Substitutions in a minibinder designed against Streptomyces GrpE

The starting design was an 84-residue minibinder that laid two helices against a largely helical stretch of the GrpE protein from Streptomyces. All structures and binding effects described here came from a prediction model, and none was measured in a laboratory.

Target sequence: MDGARTRSADEAERLLRERTADLQRVKAEYDNYRKRVRRDRMAVREIAVANVLTALLPVVDAVDRACAHEPPTPGLKDIADTLRTRLGSLGLQTFGEEGEPFDPACHEAVAHHAAPGARRLVCAEILHPGYRIGDRLLRPARVTVTGPP

Starting design: GDDEELLKKINKKLEEILKILEKLEKLSDDVEKTAKLFEENSGDPEVNQDIPESFQESYEKMKKYMKKIIELIDEIAELLEKLQ

A model of the two together, with the target as the first chain:
Amino acid sequence: MDGARTRSADEAERLLRERTADLQRVKAEYDNYRKRVRRDRMAVREIAVANVLTALLPVVDAVDRACAHEPPTPGLKDIADTLRTRLGSLGLQTFGEEGEPFDPACHEAVAHHAAPGARRLVCAEILHPGYRIGDRLLRPARVTVTGPP
Amino acid sequence: GDDEELLKKINKKLEEILKILEKLEKLSDDVEKTAKLFEENSGDPEVNQDIPESFQESYEKMKKYMKKIIELIDEIAELLEKLQ
């Protein structure tokens, strides 16, 4: 009688451990599923933001042209600055300044001028700035370069 | 689904921005032409004294269009946040 109750308690403990492990496995599978779903939704948003910013680059170009004439009217520059702040909040980053080392991964050279004594290509004139979001290039900077013949 | 509808709304607002951009480009061209005439006549006080009125009308329209574009961008930013 006592030996049978002891073995029955041992079997009950084994079954409890087995069900506990099953529940832990199901929980882990559910947690992995949730992580995967969250990752996929973040990728969709990232692509949508990049596409929106790319579509808005002509607006940035038009605003730059409108503000290029001196003197700008009162308030026009403030509105242009507001636009740039909004786009920056979405992640838009500007690059392509005079004197930067030329990098064909993000600069597009339209002319090359020899400079005596130059050891490397640098961006001389910036025709259009470049834009990126994080590591993603949206538009290369269009530049002239100076450097060795 | 819901993401597809949000993307359609975003695209419609981008199309509205592009239409306003065309108007802004035409105004920018007109302002540039007027500015060139001002520079060519900078020594003539009678030509230069009315410049604020001509530029002011064009710049007020430009400001109006740019503010509308900013409003549409803010609406797009709200739609983008709903894609989570």

On the binder's first helix, Leu14, Ile17 and Leu21 covered a nonpolar strip of the target from Val52 to Val59, and Glu25 formed a salt bridge with target Arg65. The second helix ran back alongside the first. Its Tyr59 and Lys63 lay near the target loop around Thr73, Met66 and Ile70 met the target helix bearing Ile79, and Ile73, Ile76 and Leu80 continued the contact toward target Ala48. Binder Asp74 paired with target Arg86. Each variant was made from the best design so far and compared with it.

The variant p.Asp3Tyr/p.Leu80Met was predicted to bind far worse, and the model could not place it reliably. Binder Asp3 had only grazed target Arg41, whereas Leu80 had rested on target Ala48 and Val49. A flexible methionine may have fitted that patch poorly, but its effect could not be separated from that of the tyrosine.

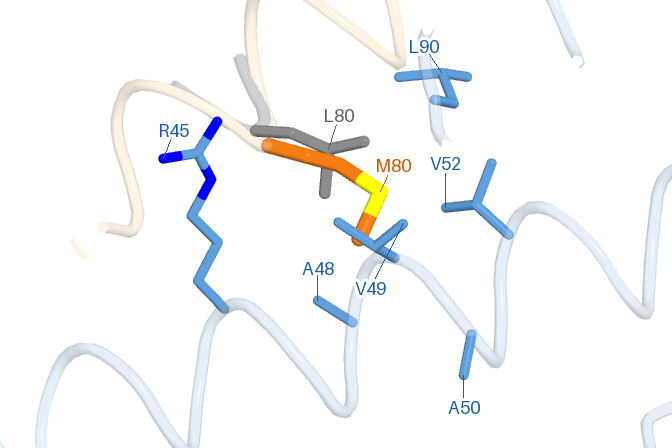
Substitution p.Leu80Met, overlaid on the earlier pose near target Ala48, Val49 and Val52, with the old side chain gray, the new one orange and target residues blue. In every panel, a dashed line is a polar contact in that particular model; the text goes by what most predictions agree on, which may be fewer bonds.

With p.Leu24Ile/p.Ile76Val, predicted affinity was far lower, and no dependable binding arrangement emerged. Binder Leu24 had been at the fringe of target Ala62, while Ile76 had sat against target Val52. Either the altered branching at position 24 or the shorter side chain at 76 could have disturbed the fit.

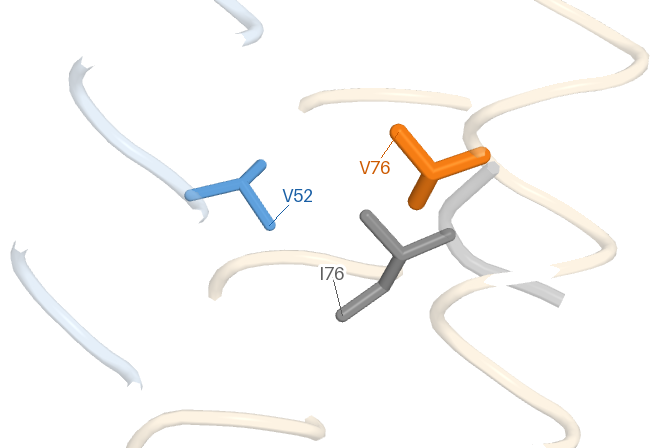
Substitution p.Ile76Val beside target Val52.

The substitution p.Met66Leu was predicted to strengthen binding and was carried forward. Methionine had touched target Val63, Leu76, Ile79 and Ala80, and leucine retained only Val63 and Ile79. Elsewhere, binder Asp74 now packed against its salt-bridge partner, target Arg86. The gain thus came with a narrower reach, perhaps because leucine stays hydrophobic while giving up less flexibility on burial.

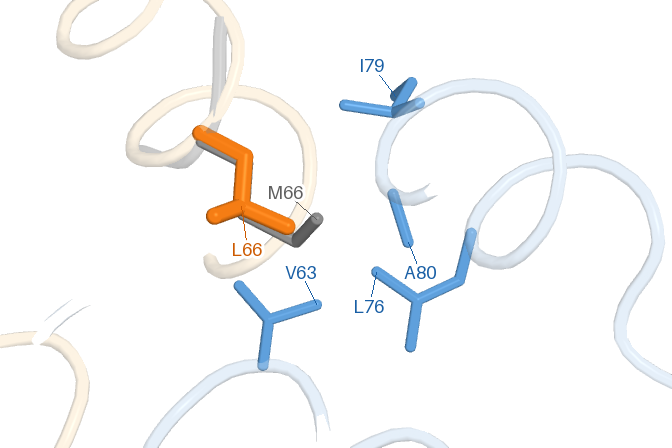
Substitution p.Met66Leu among target Val63, Leu76, Ile79 and Ala80.

For p.Ser28Ala/p.Ile73Val, the modelled interaction grew stronger, and both substitutions were kept. Binder Ser28 had scarcely reached target Ala66, whereas the helix-favoring alanine packed against target Arg65. Valine at 73 held on to target Leu56 but let go of Leu87. Target Arg65 exchanged its salt bridge with binder Glu25 for bridges with Asp29 and Glu32, and binder Tyr59 reached target Pro72. The smaller side chains may have let the helices settle differently, although neither could be credited alone.

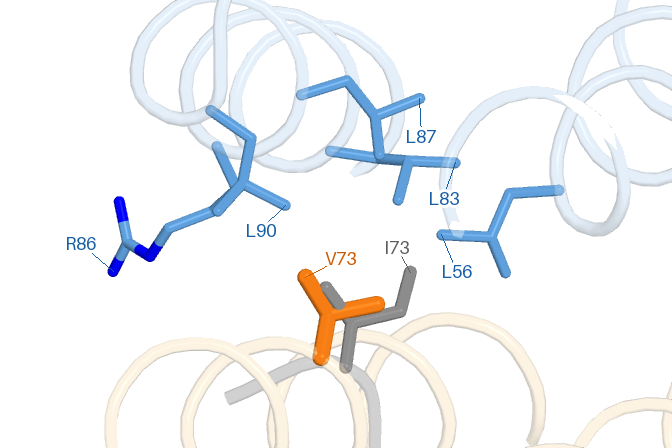
Substitution p.Ile73Val near target Leu56, Leu83, Arg86, Leu87 and Leu90.

The variant p.Tyr59Lys was less likely to bind, by the model. The tyrosine had hydrogen-bonded to the backbone of target Glu70 and lain against target Pro72 and Leu76. Lysine replaced these contacts with a salt bridge to Glu70. That charge pair, along with new contacts made by binder Ala28 and Leu80, apparently did not compensate for the loss of the ring.

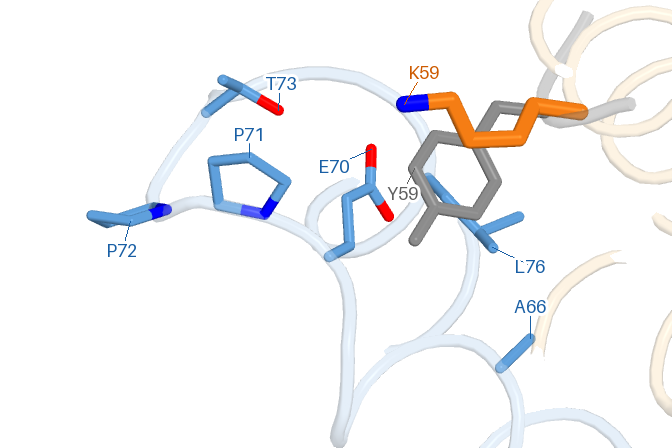
Substitution p.Tyr59Lys beside target Glu70, Pro72, Thr73 and Leu76.

The combination p.Glu32Arg/p.Tyr59Lys was predicted to bind worse. Lys59 again traded the tyrosine's contacts for a bridge to target Glu70. Binder Glu32 had paired with target Arg65 and leaned on His69, but arginine found no lasting partner, as might be expected of a positive charge near Arg65. That target residue returned to binder Glu25 and lost Asp29, while binder Met62 and Leu66 lost packing on target Ala66 and Val63, respectively. Since the lysine had been unfavorable alone, the cost of the charge reversal remained uncertain.

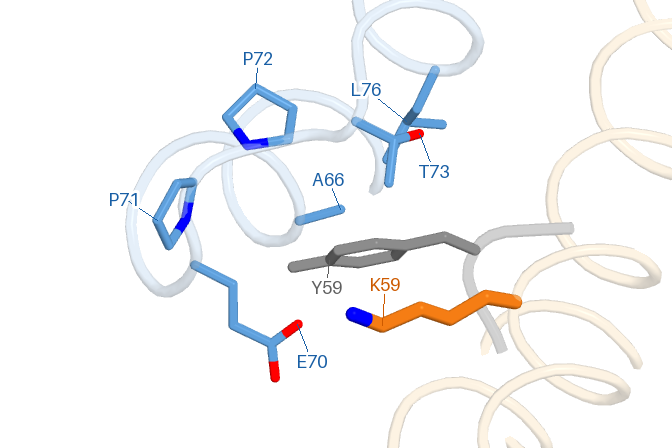
Substitution p.Tyr59Lys, from the paired variant, near target Ala66, Glu70, Pro72 and Leu76.

Introducing p.Glu25Phe was predicted to weaken binding greatly, leaving no trustworthy pose. By this stage binder Glu25 only brushed target Ala62 and Arg65, so lost contacts did not explain the size of the effect. The bulky ring may have crowded this edge of the interface, or the negative charge may have mattered at a distance.

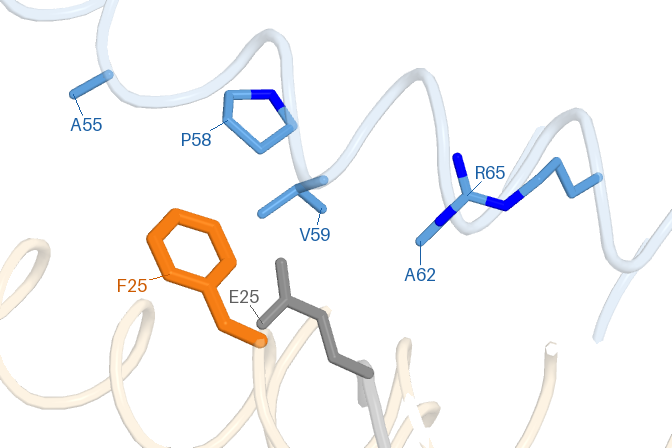
Substitution p.Glu25Phe near target Pro58, Val59, Ala62 and Arg65.

Predicted affinity was much lower for p.Leu66Arg/p.Leu80Ile, and the binder adopted a different pose. Position 66 moved from target Val63 and Ile79 to Val44, while position 80 moved from target Ala48 and Val49 to Ala55, Leu56 and Val59. The cost of burying a charge in the nonpolar site was a plausible cause, although the isoleucine may have contributed.

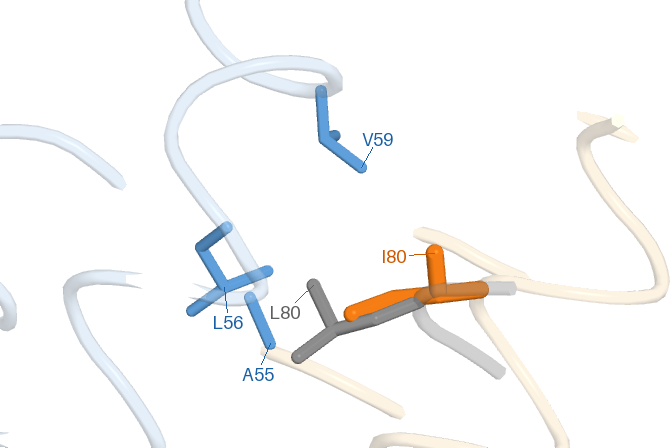
Substitution p.Leu80Ile near target Ala55, Leu56 and Val59, with the earlier binder superimposed on the variant's pose.

The variant p.Leu14Asn/p.Leu66Ser was far less likely to bind, by the model, and had no well-defined position on the target. Binder Leu14 had covered target Val52 and Ala55, and Leu66 had covered target Val63 and Ile79. Smaller polar groups probably matched these hydrophobic surfaces poorly, but their separate effects were unknown.

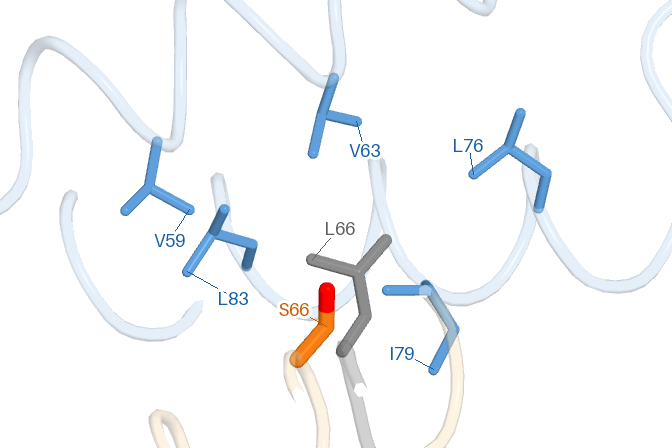
Substitution p.Leu66Ser among target Val59, Val63, Leu76, Ile79 and Leu83.

On its own, p.Ile76Val was predicted to bind far worse, again without a reliable pose. Valine is only one methylene group smaller than isoleucine, so the contact with target Val52, or the binder's own packing there, seemed to need the longer side chain. This suggested that the same substitution could have accounted for the earlier result with p.Leu24Ile/p.Ile76Val.

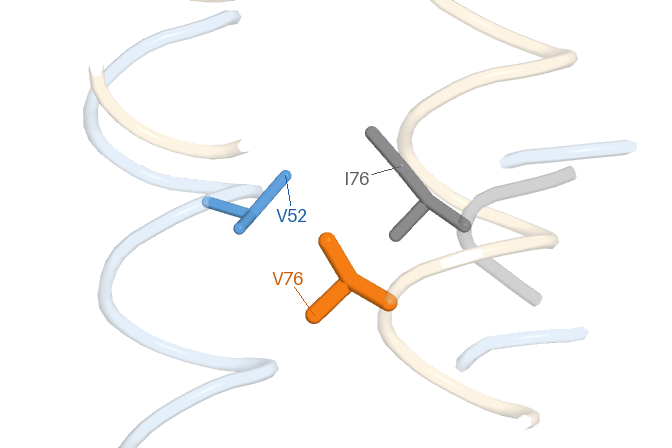
Substitution p.Ile76Val, made alone, next to target Val52.

With p.Lys63Ala, predicted affinity was higher, and this variant became the best design so far. The lysine had stretched across target Gly75, Leu76 and Ile79, whereas alanine touched only Leu76. Binder Tyr59 gained a hydrogen bond to the backbone of target Ala66, Ala28 met target Ala62, and Glu32 shifted its packing from target His69 to Arg65. Binder Lys67 lost contact with target Ile79. Removing a long, charged side chain from a nonpolar surface may have allowed its neighbors to seat better.

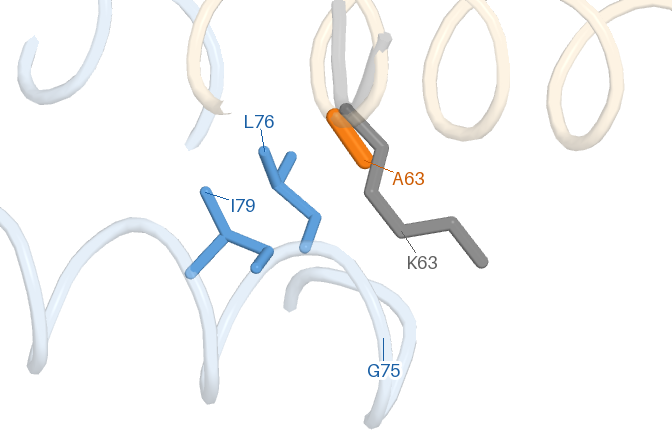
Substitution p.Lys63Ala facing target Gly75, Leu76 and Ile79.

The modelled interaction became weaker with p.Phe55Asp. The binder's phenylalanine had rested against target Glu70, but aspartate made no consistent contact and may have been repelled by the like charge. Binder Ala28, Val31 and Glu32 also lost packing on target Ala62, Ala66 and Arg65, respectively, suggesting that the ring helped steady both helices.

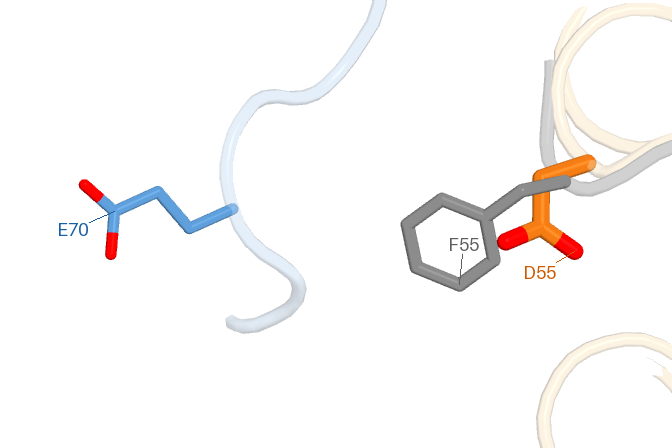
Substitution p.Phe55Asp beside target Glu70.

Tried in the Ala63 background, p.Tyr59Lys was predicted to weaken binding. Lysine still touched target Thr73 and Leu76 and formed a hydrogen bond to the backbone of Pro71. However, it gave up the tyrosine's hydrogen bonds to the backbone of target Ala66 and Glu70, and its packing on Ala66 and Pro72. In both backgrounds, a broad ring with a hydroxyl group appeared to suit this loop better than a flexible, charged chain.

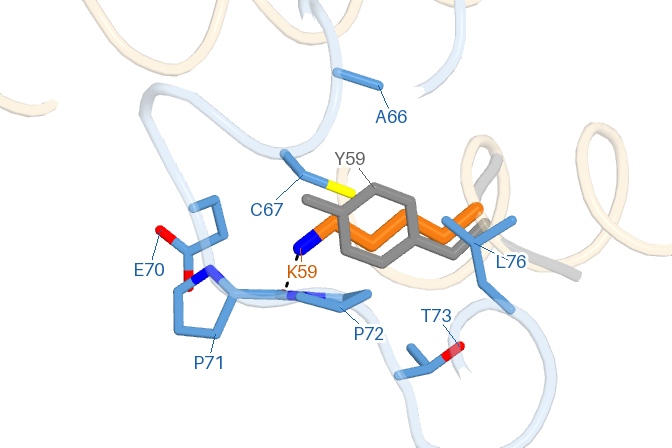
Substitution p.Tyr59Lys in the Ala63 background, near target Ala66, Glu70, Pro71, Pro72, Thr73 and Leu76.

The substitution p.Ile70Val left predicted affinity essentially unchanged and was not retained. Valine kept target Ile79 and Leu83 but no longer reached Thr82. Binder Met62, Leu66 and Lys67 picked up contacts with target Leu76, Ala80 and Ile79, respectively, which may have offset the loss. The shortening that was costly at binder position 76 was therefore tolerated here.

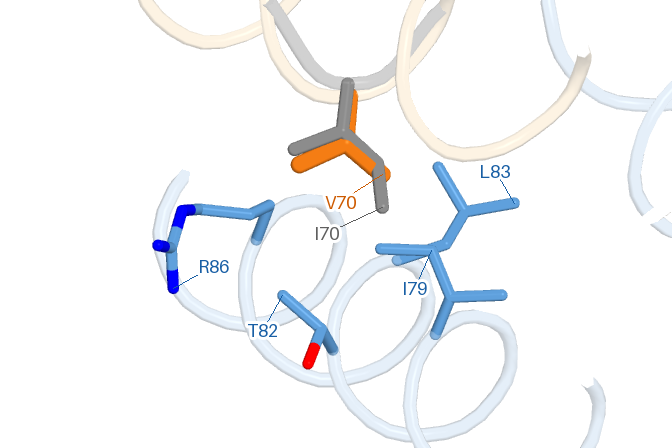
Substitution p.Ile70Val near target Ile79, Thr82, Leu83 and Arg86.

For p.Leu66Arg/p.Leu83Lys, the modelled interaction was much weaker, and no convincing complex formed. Binder Leu66 had lain against target Val63 and Ile79, and binder Leu83, near the end of its chain, against target Arg45. One new positive charge would have faced a hydrophobic site and the other an arginine, so either could have been harmful.

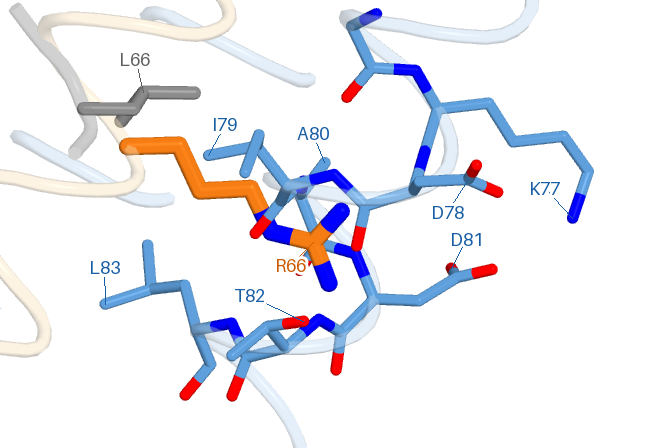
Substitution p.Leu66Arg, overlaid on the earlier pose beside target residues Leu76 through Leu83.

The variant p.Glu39Ala/p.Leu66Ala was predicted to bind far worse, and its placement was uncertain. Binder Glu39 had made only marginal contact with target His69. The likelier cause was therefore the alanine at 66, which would have left a gap against target Val63 and Ile79, although it was not tested alone.

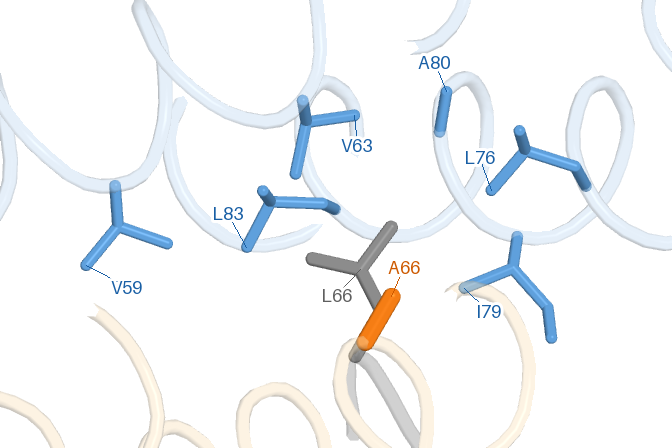
Substitution p.Leu66Ala among target Val59, Val63, Leu76, Ile79, Ala80 and Leu83.

The best design overall carried p.Ser28Ala/p.Lys63Ala/p.Met66Leu/p.Ile73Val. It was predicted to bind far better than the starting design, and its interface was modelled with confidence.

Final design: GDDEELLKKINKKLEEILKILEKLEKLADDVEKTAKLFEENSGDPEVNQDIPESFQESYEKMAKYLKKIIELVDEIAELLEKLQ

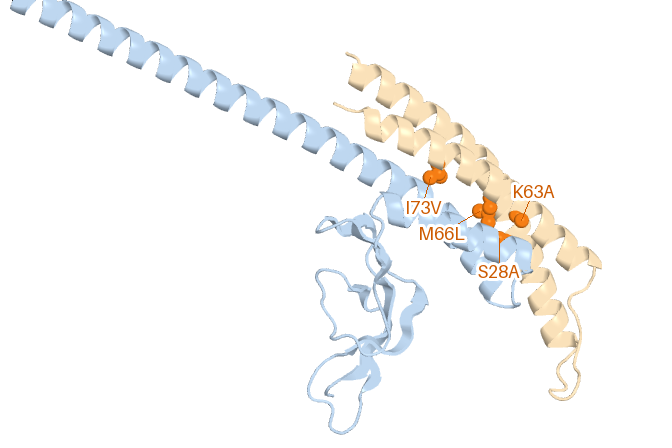
The final complex, with the target pale blue, the binder pale orange and side chains that differ from the starting design shown as orange spheres.

Taken together, the predictions favored a continuous, closely fitted hydrophobic face, with leucine at binder position 66 against target Val63 and Ile79, and isoleucine at 76 against target Val52. Binder Leu14, Ile17, Leu21, Ile69 and Leu80 completed this surface, and position 70 accepted isoleucine or valine. Near the target loop, the model preferred aromatic Phe55 and Tyr59 to the charged replacements tried, and alanine to lysine at 63. Ala28 and Val73 were favored as a pair. Acidic side chains at binder positions 29 and 32 complemented target Arg65, as Asp74 did target Arg86. The predictions argued against shortening Ile76, placing phenylalanine at 25 and, on evidence from paired substitutions only, putting a charged, polar or very small side chain at 66.